# Designing a minibinder for a ChsH2 OB-fold protein

The target is a ChsH2 C-terminal OB-fold domain-containing protein from Pseudonocardiaceae.

Target sequence: MDVQPVVAEPDPRVRVAGEGDGLLLLGVRCAGCGLAAVEPVLRCGACGGDTEPTSLRPNGNVWSWTVVGVGPDRGTAFAYVDLDDGPRVLVRLGEGTPRVVGTRVRVRGTTPDGDLEAGA

Starting binder sequence: MSIREILESVVEEAKESPGAGIEIRKIGSDSAEYIDPKSVDDLFKIMEEAAKNGISLEIDVIPKN

Folding the sequences together gives this model.
């Protein structure tokens, strides 16, 4: 079953707090095991415990990356970033950020389309 | 463009090119997978599975001929 999603204008803000050096991501942390997530899940996927709101630091390392080799956006890179606080998040890599596993990056905010953007 | 929109354009190009498919190449490996995905969700699943194994990817549209 093929579904072509209608691309809606993104919410102008993903839940982040602050700007610049004070920017934090808003997520949840499991009260039982301490795992954090950026998705606002009510129960921890690992242990089944209840989650509580938390702020997460925007710093992390590139875990893996993907590049598109075709079309008008050829050369665009995405990355899965392992945040220092635990979650793995998908981001647009900013221009000039090396496409190298282990690269230290920081989420800078959201794009107008609602994706997280990170760079070195 | 969003990540979803970029991946949607890849799927659209593969569907519009007769005999074309999507090549997913694992970085650091000689292997590539050729698929005929039906939707962008297929690409997200492939990306998520690769990430579980720490594998970086290049995604391209390749003619079969």

All structures and binding outcomes here are computed predictions, with no measured affinities behind them.

## Step 1

Q: What does E12→Q + I27→V + L57→F do to the starting binder?

A: The predicted effect is negative. Binder F57, in strand 3, keeps leucine's backbone hydrogen bonds to target W65 and V67, and V27 still meets target W65. The larger ring gains nothing, while contacts with target Y80, V91 and D113 fall away elsewhere. The starting design stays.

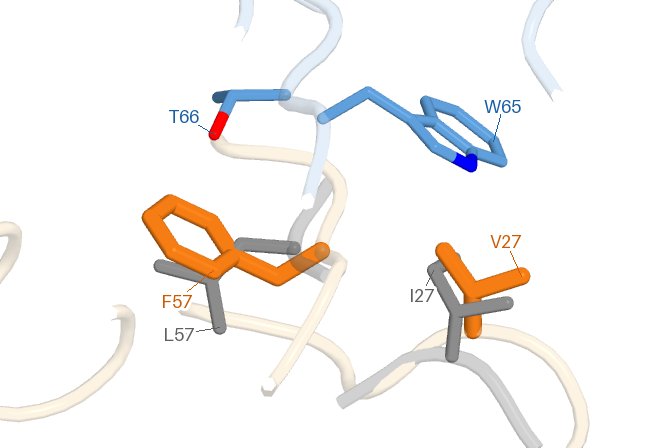
L57→F and I27→V beside target W65 and T66, with old side chains gray, new ones orange and target residues blue. Dashes in these pictures mark polar contacts in a single prediction; a bond that most other predictions lack is treated as absent in the text.

## Step 2

Q: How does E12→L + I27→V + L57→Y compare with the start?

A: Here too the predicted effect is negative. Tyrosine preserves the strand pairing, but binder S56 loses its hydrogen bond to the target's W65 side chain. Position 12 stays off the interface. Either an aromatic at 57 or the shared V27 could be responsible, and neither is kept.

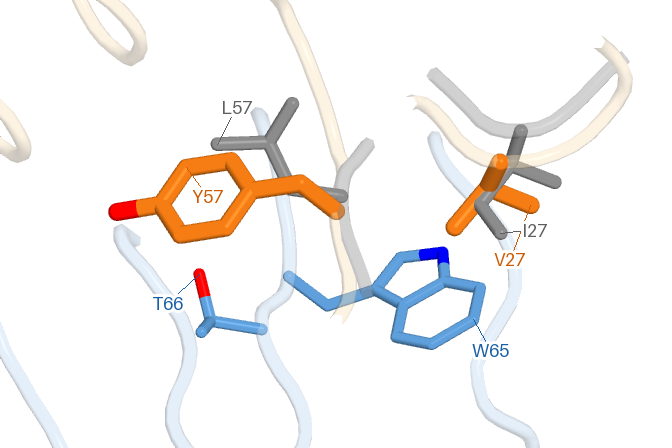
L57→Y and I27→V near target W65 and T66.

## Step 3

Q: What follows from S17→R + G54→R + E58→K?

A: The predicted effect is positive, making this the best design so far. In a binder loop, G54 only grazed the target. R54 lies against target W63 and V101 and hydrogen-bonds to the W63 backbone, uses that suit arginine's long stem and polar tip. It is the likeliest contributor, though not isolated: R17 stays clear of the target, and K58 retains the contact with target V67.

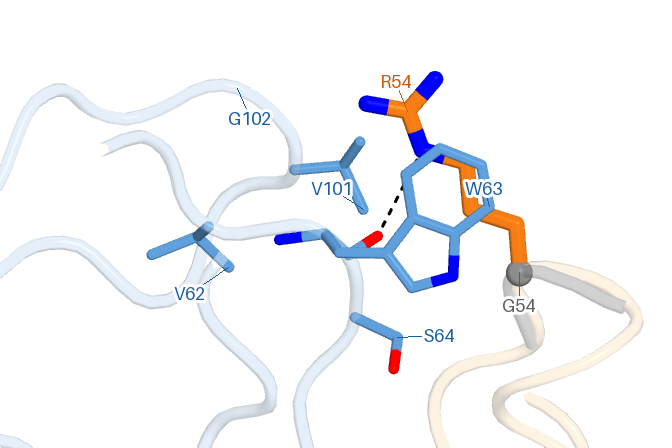
G54→R among target W63, S64 and V101.

## Step 4

Q: With those substitutions carried forward, how does I3→V + I6→M + S56→A fare?

A: Its predicted effect is strongly negative. In binder helix 1, the shorter V3 no longer reaches target L90, V91 or R92, and M6 leaves target F78. Lacking a hydroxyl, A56 gives up serine's hydrogen bonds to target W65. Both nonpolar and polar losses probably matter.

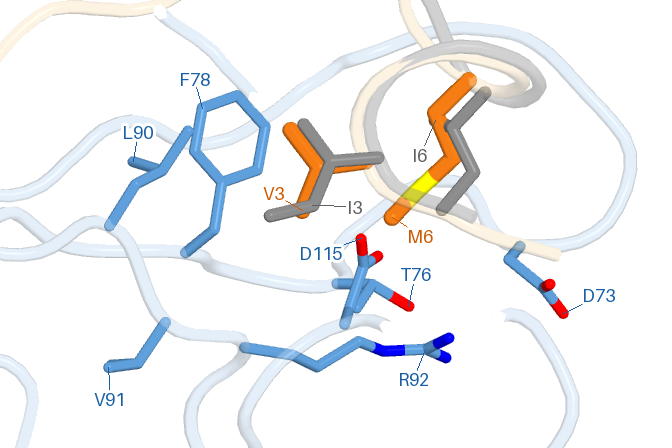
I3→V and I6→M around target F78, L90 and R92.

## Step 5

Q: What comes of S2→T + D60→E + V61→T?

A: A negative effect is predicted. Binder T2 sits more closely against target D113 and D115, while E60 and T61 retain the strand 3 contacts with target G69 and V70. These contacts do not explain the decline.

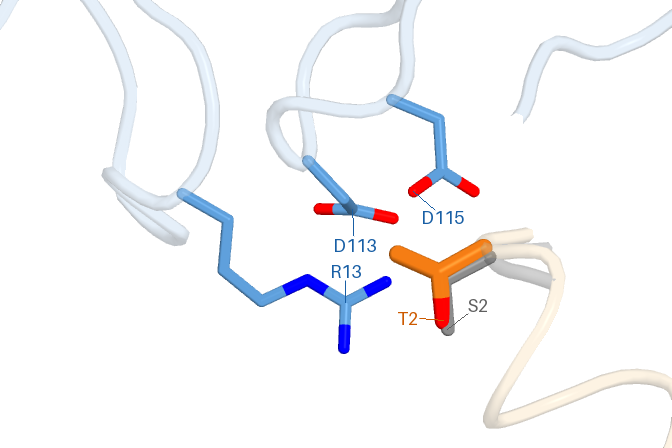
S2→T beside target D113 and D115.

## Step 6

Q: How does the binder respond to I55→R + L57→K + V61→L?

A: The predicted effect is large and negative. Binder K57 touches target S64 but loses the backbone pairing with W65 and V67, and R55 finds no lasting partner. L61 trades contact with target V70 for backbone bonding to G69. Replacing nonpolar residues with charged ones may have displaced the strand.

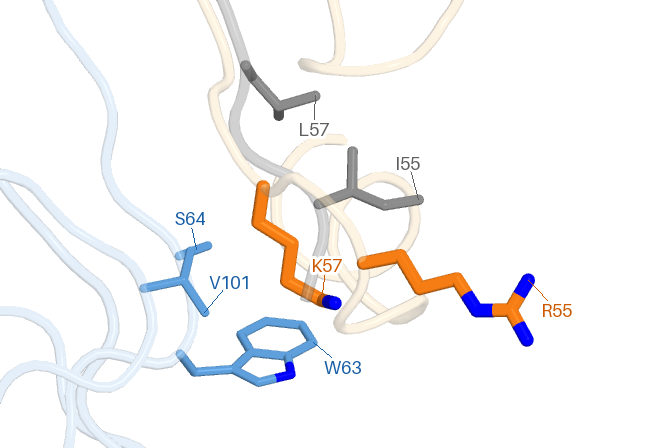
L57→K and I55→R near target W63, S64 and V101, with the old binder overlaid on the new pose.

## Step 7

Q: What happens with R54→K + S56→K + L57→M?

A: The effect is predicted to be strongly negative, and the binder shifts position. Its K54 leaves target W63 for a salt bridge with target D2, K56 loses serine's bonds to target W65, and M57 no longer pairs with the target strand. The new salt bridge seems a poor exchange for that network.

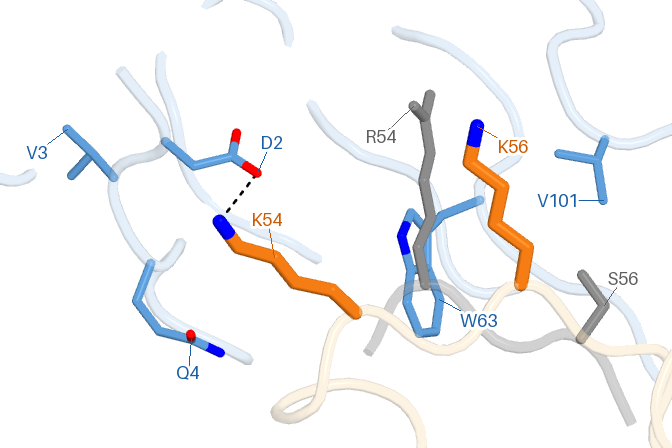
R54→K and S56→K near target D2, W63 and V101, with the old binder overlaid on the new pose.

## Step 8

Q: Where does E5→D + A51→R + R54→H lead?

A: To a negative predicted effect. Binder H54 preserves arginine's contacts, and D5 remains an acid near target D113. R51, in helix 2, keeps its backbone bond to target W63 but brings a positive charge against target R88, a plausible source of repulsion.

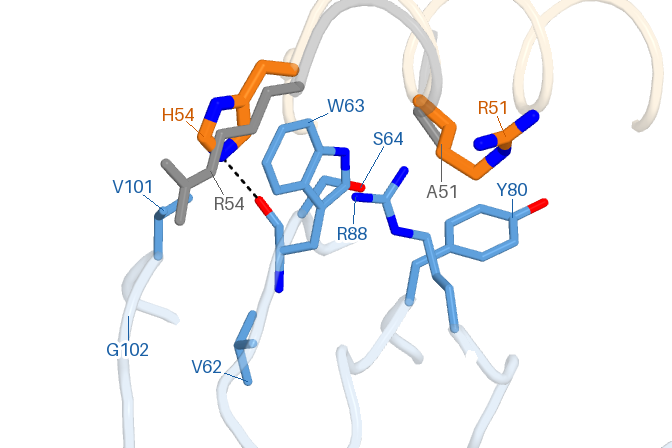
A51→R and R54→H near target W63, Y80, R88 and V101.

## Step 9

Q: What is the result of E13→M + F44→L + V61→M?

A: The predicted effect is roughly neutral, so the step 3 design stays. Binder M13 extends along target V70, G71 and P72, M61 still meets target V70, and L44 makes only glancing contacts. More contact with this target loop brings no net gain in this combination.

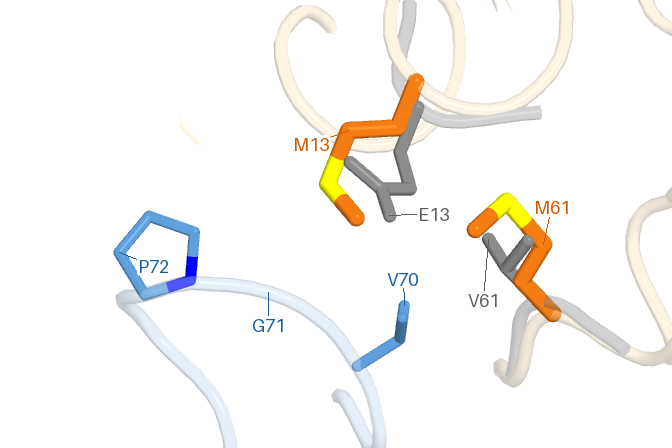
E13→M and V61→M along target V70, G71 and P72.

## Step 10

Q: How does A51→P + I55→M + L57→F turn out?

A: The prediction is a strongly negative effect. Binder P51 loses alanine's contacts with target W63 and Y80, perhaps because proline distorts helix 2. Nearby, R54 loses its bond to the target backbone. M55 only skims the surface, and F57 stays paired but leaves target T66.

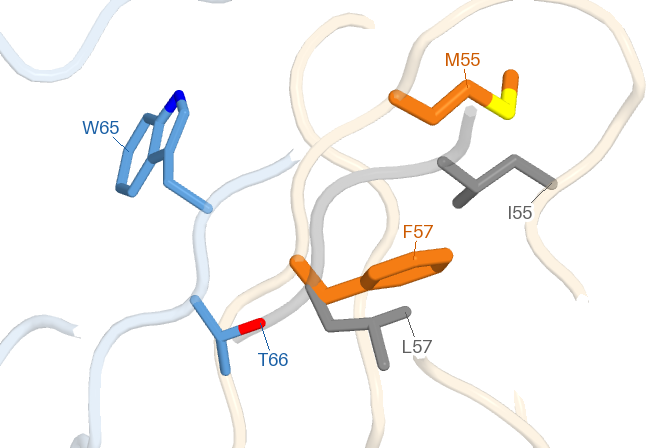
L57→F and I55→M near target W65 and T66.

## Step 11

Q: What does M1→A + E5→P + I59→S change?

A: It has a large negative predicted effect. Binder S59 keeps the strand pairing and adds a hydrogen bond to target G69, but loses isoleucine's contact with target T66. A1 loses the backbone bond to target D113. P5 removes a charge clash with that aspartate, yet may disturb helix 1.

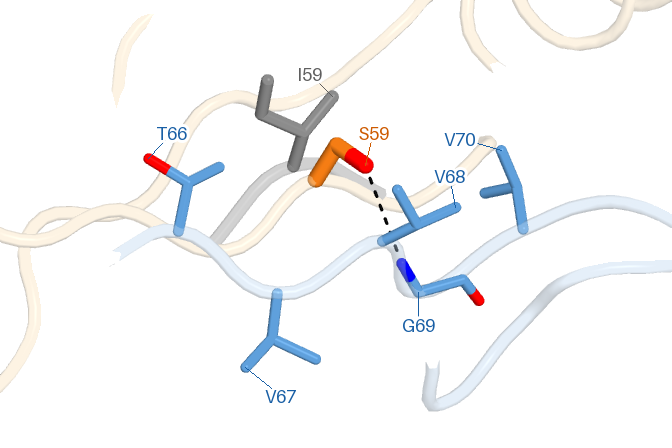
I59→S beside target T66, V67 and G69.

## Step 12

Q: What should we expect from I3→T + L7→Q + R54→I?

A: The predicted effect is strongly negative, and the binder cannot be placed reliably, so its new contacts are unknown. Binder I3 and L7 had covered target F78, a job polar side chains probably do poorly. Isoleucine at 54 also lacks arginine's hydrogen-bonding tip.

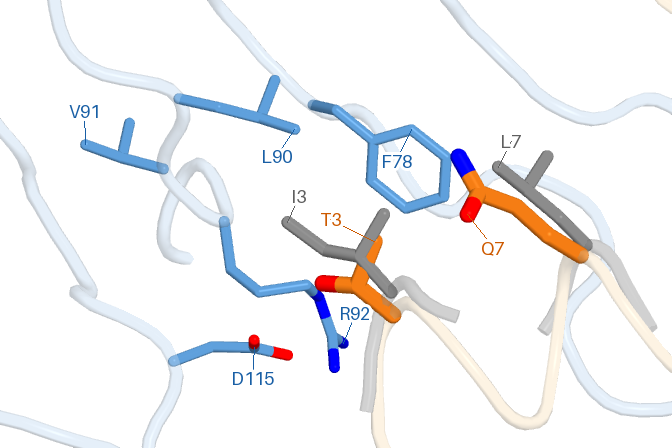
I3→T and L7→Q near target F78, L90 and R92, with the variant overlaid on the earlier pose.

## Step 13

Q: How about E5→K + A51→W + R54→L?

A: The predicted effect is sharply negative, with no dependable binding arrangement. Binder K5 could in principle complement target D113. However, tryptophan may be too bulky where A51 met target Y80, and leucine cannot supply R54's side-chain hydrogen bond.

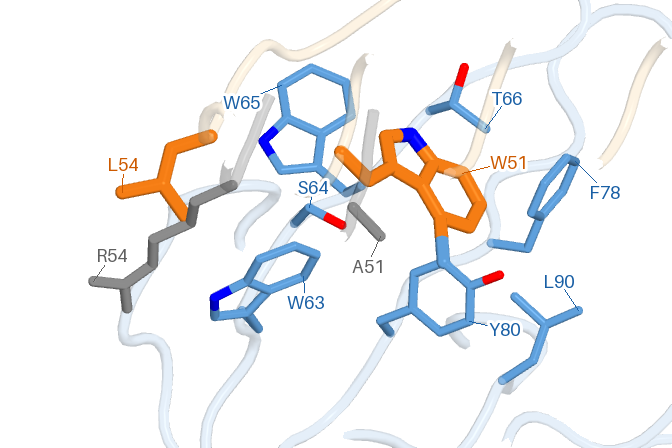
A51→W and R54→L near target W63, F78 and Y80.

## Step 14

Q: What does I3→V + R54→Y + K58→P bring?

A: A large negative effect is predicted, and the binder's placement is uncertain. Valine shortens the binder side chain that met target F78 and L90, tyrosine replaces the arginine bonded to target W63, and proline may deform strand 3 beside target V67. Their shares cannot be separated.

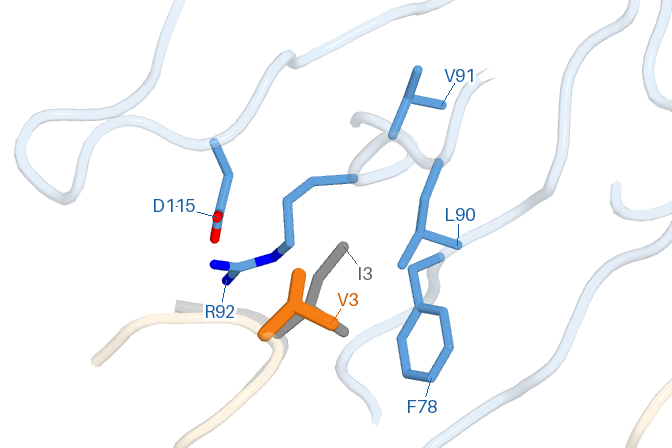
I3→V near target F78, L90 and R92.

## Step 15

Q: How does L7→A + E48→Q + L57→I perform?

A: Its predicted effect is negative. Binder I57 reproduces leucine's contacts and Q48 stays peripheral, but A7 is too short to reach target F78. That lost cover may outweigh a new salt bridge between binder R4 and target D11.

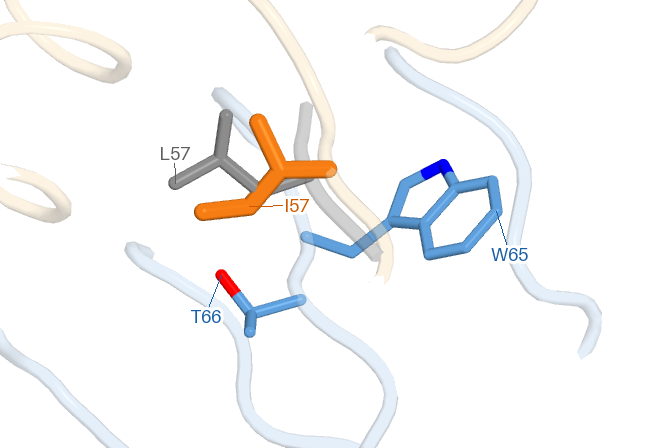
L57→I beside target W65 and T66.

## Step 16

Q: What follows from M1→K + Y34→F + I62→A?

A: The predicted effect is positive, and this becomes the best design so far. At the binder's N-terminus, K1 keeps methionine's backbone bonds to target R92 and D113 and adds a salt bridge with target D73. F34 and A62 lie off the interface, so charge pairing is the likely explanation, although indirect effects remain possible.

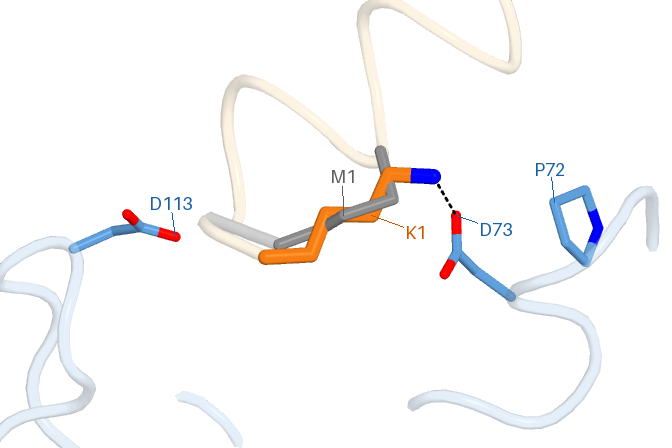
M1→K near target P72, D73 and D113.

## Step 17

Q: Building on that design, what does R4→K + V10→T + F44→M do?

A: The effect is predicted to be negative. In binder helix 1, the more polar T10 loses valine's contact with target V70, as does the unchanged E13. In helix 2, M44 gives up phenylalanine's contact with target P10. K4 has no regular partner, so reduced nonpolar contact seems the likelier cause.

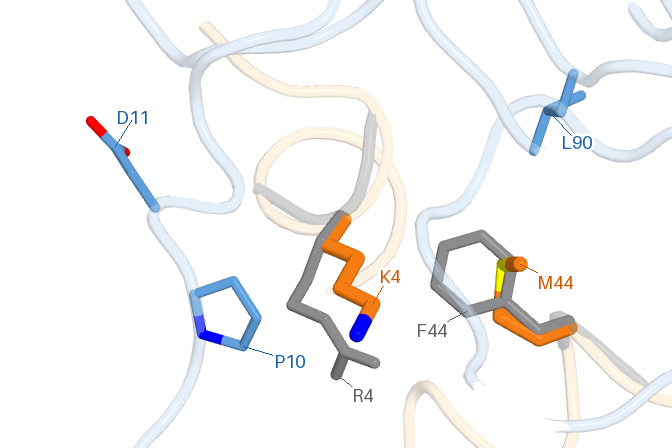
F44→M and R4→K near target P10, D11 and L90.

## Step 18

Q: What comes of I6→F + E13→N + A51→G?

A: The predicted effect is strongly negative. Binder F6 still meets target F78 and R92 but exchanges D73 for T76, and binder K1 also loses its close fit against D73. The shorter N13 only brushes target V70. G51 loses alanine's contact with target Y80 and backbone bond to W63, possibly loosening helix 2.

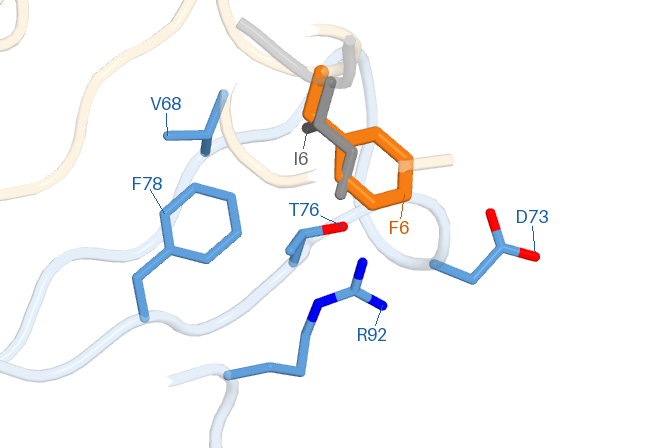
I6→F among target D73, T76, F78 and R92.

## The final design

The best design overall comes from step 16 and carries M1→K + S17→R + Y34→F + G54→R + E58→K + I62→A. Its interface is modelled with confidence, and its predicted binding is far better than that of the start.

Final binder sequence: KSIREILESVVEEAKERPGAGIEIRKIGSDSAEFIDPKSVDDLFKIMEEAAKNRISLKIDVAPKN

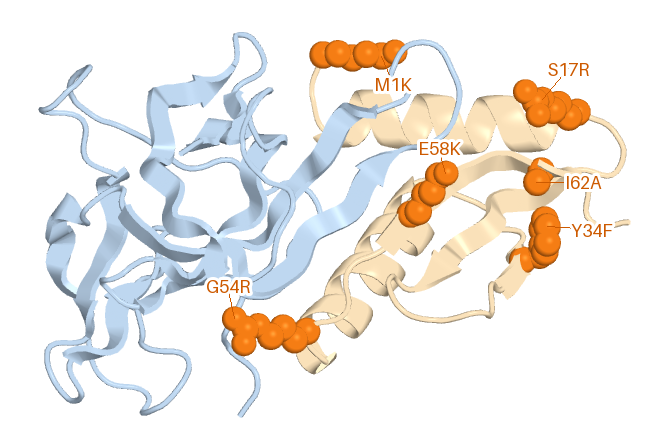
The final complex, with the target pale blue, the binder pale orange and side chains that differ from the start as orange spheres.

## What this target wants

Because substitutions came in groups, preferences at single positions are inferences. The predictions favor a binder strand paired with the target's W65–G69 edge, with aliphatic L57 and I59 against target T66 and the small hydroxyl of S56 bonded to target W65. They also favor nonpolar cover over target F78, Y80 and L90, supplied by binder I3, I6, L7 and M47. Binder V10 and F44 extend that contact to target V70 and P10.

Around this core, the favored binder residues are alanine at 51 against target Y80, arginine at 54 reaching target W63 and V101, and lysine at 1 beside target D73.

The predictions argue against shorter or polar side chains at binder positions 3, 7 and 59, aromatic or charged ones at 57, and bulk or positive charge at 51. They also discourage losing the hydrogen bonds from 54 and 56, or putting proline into the contacting helices and strand.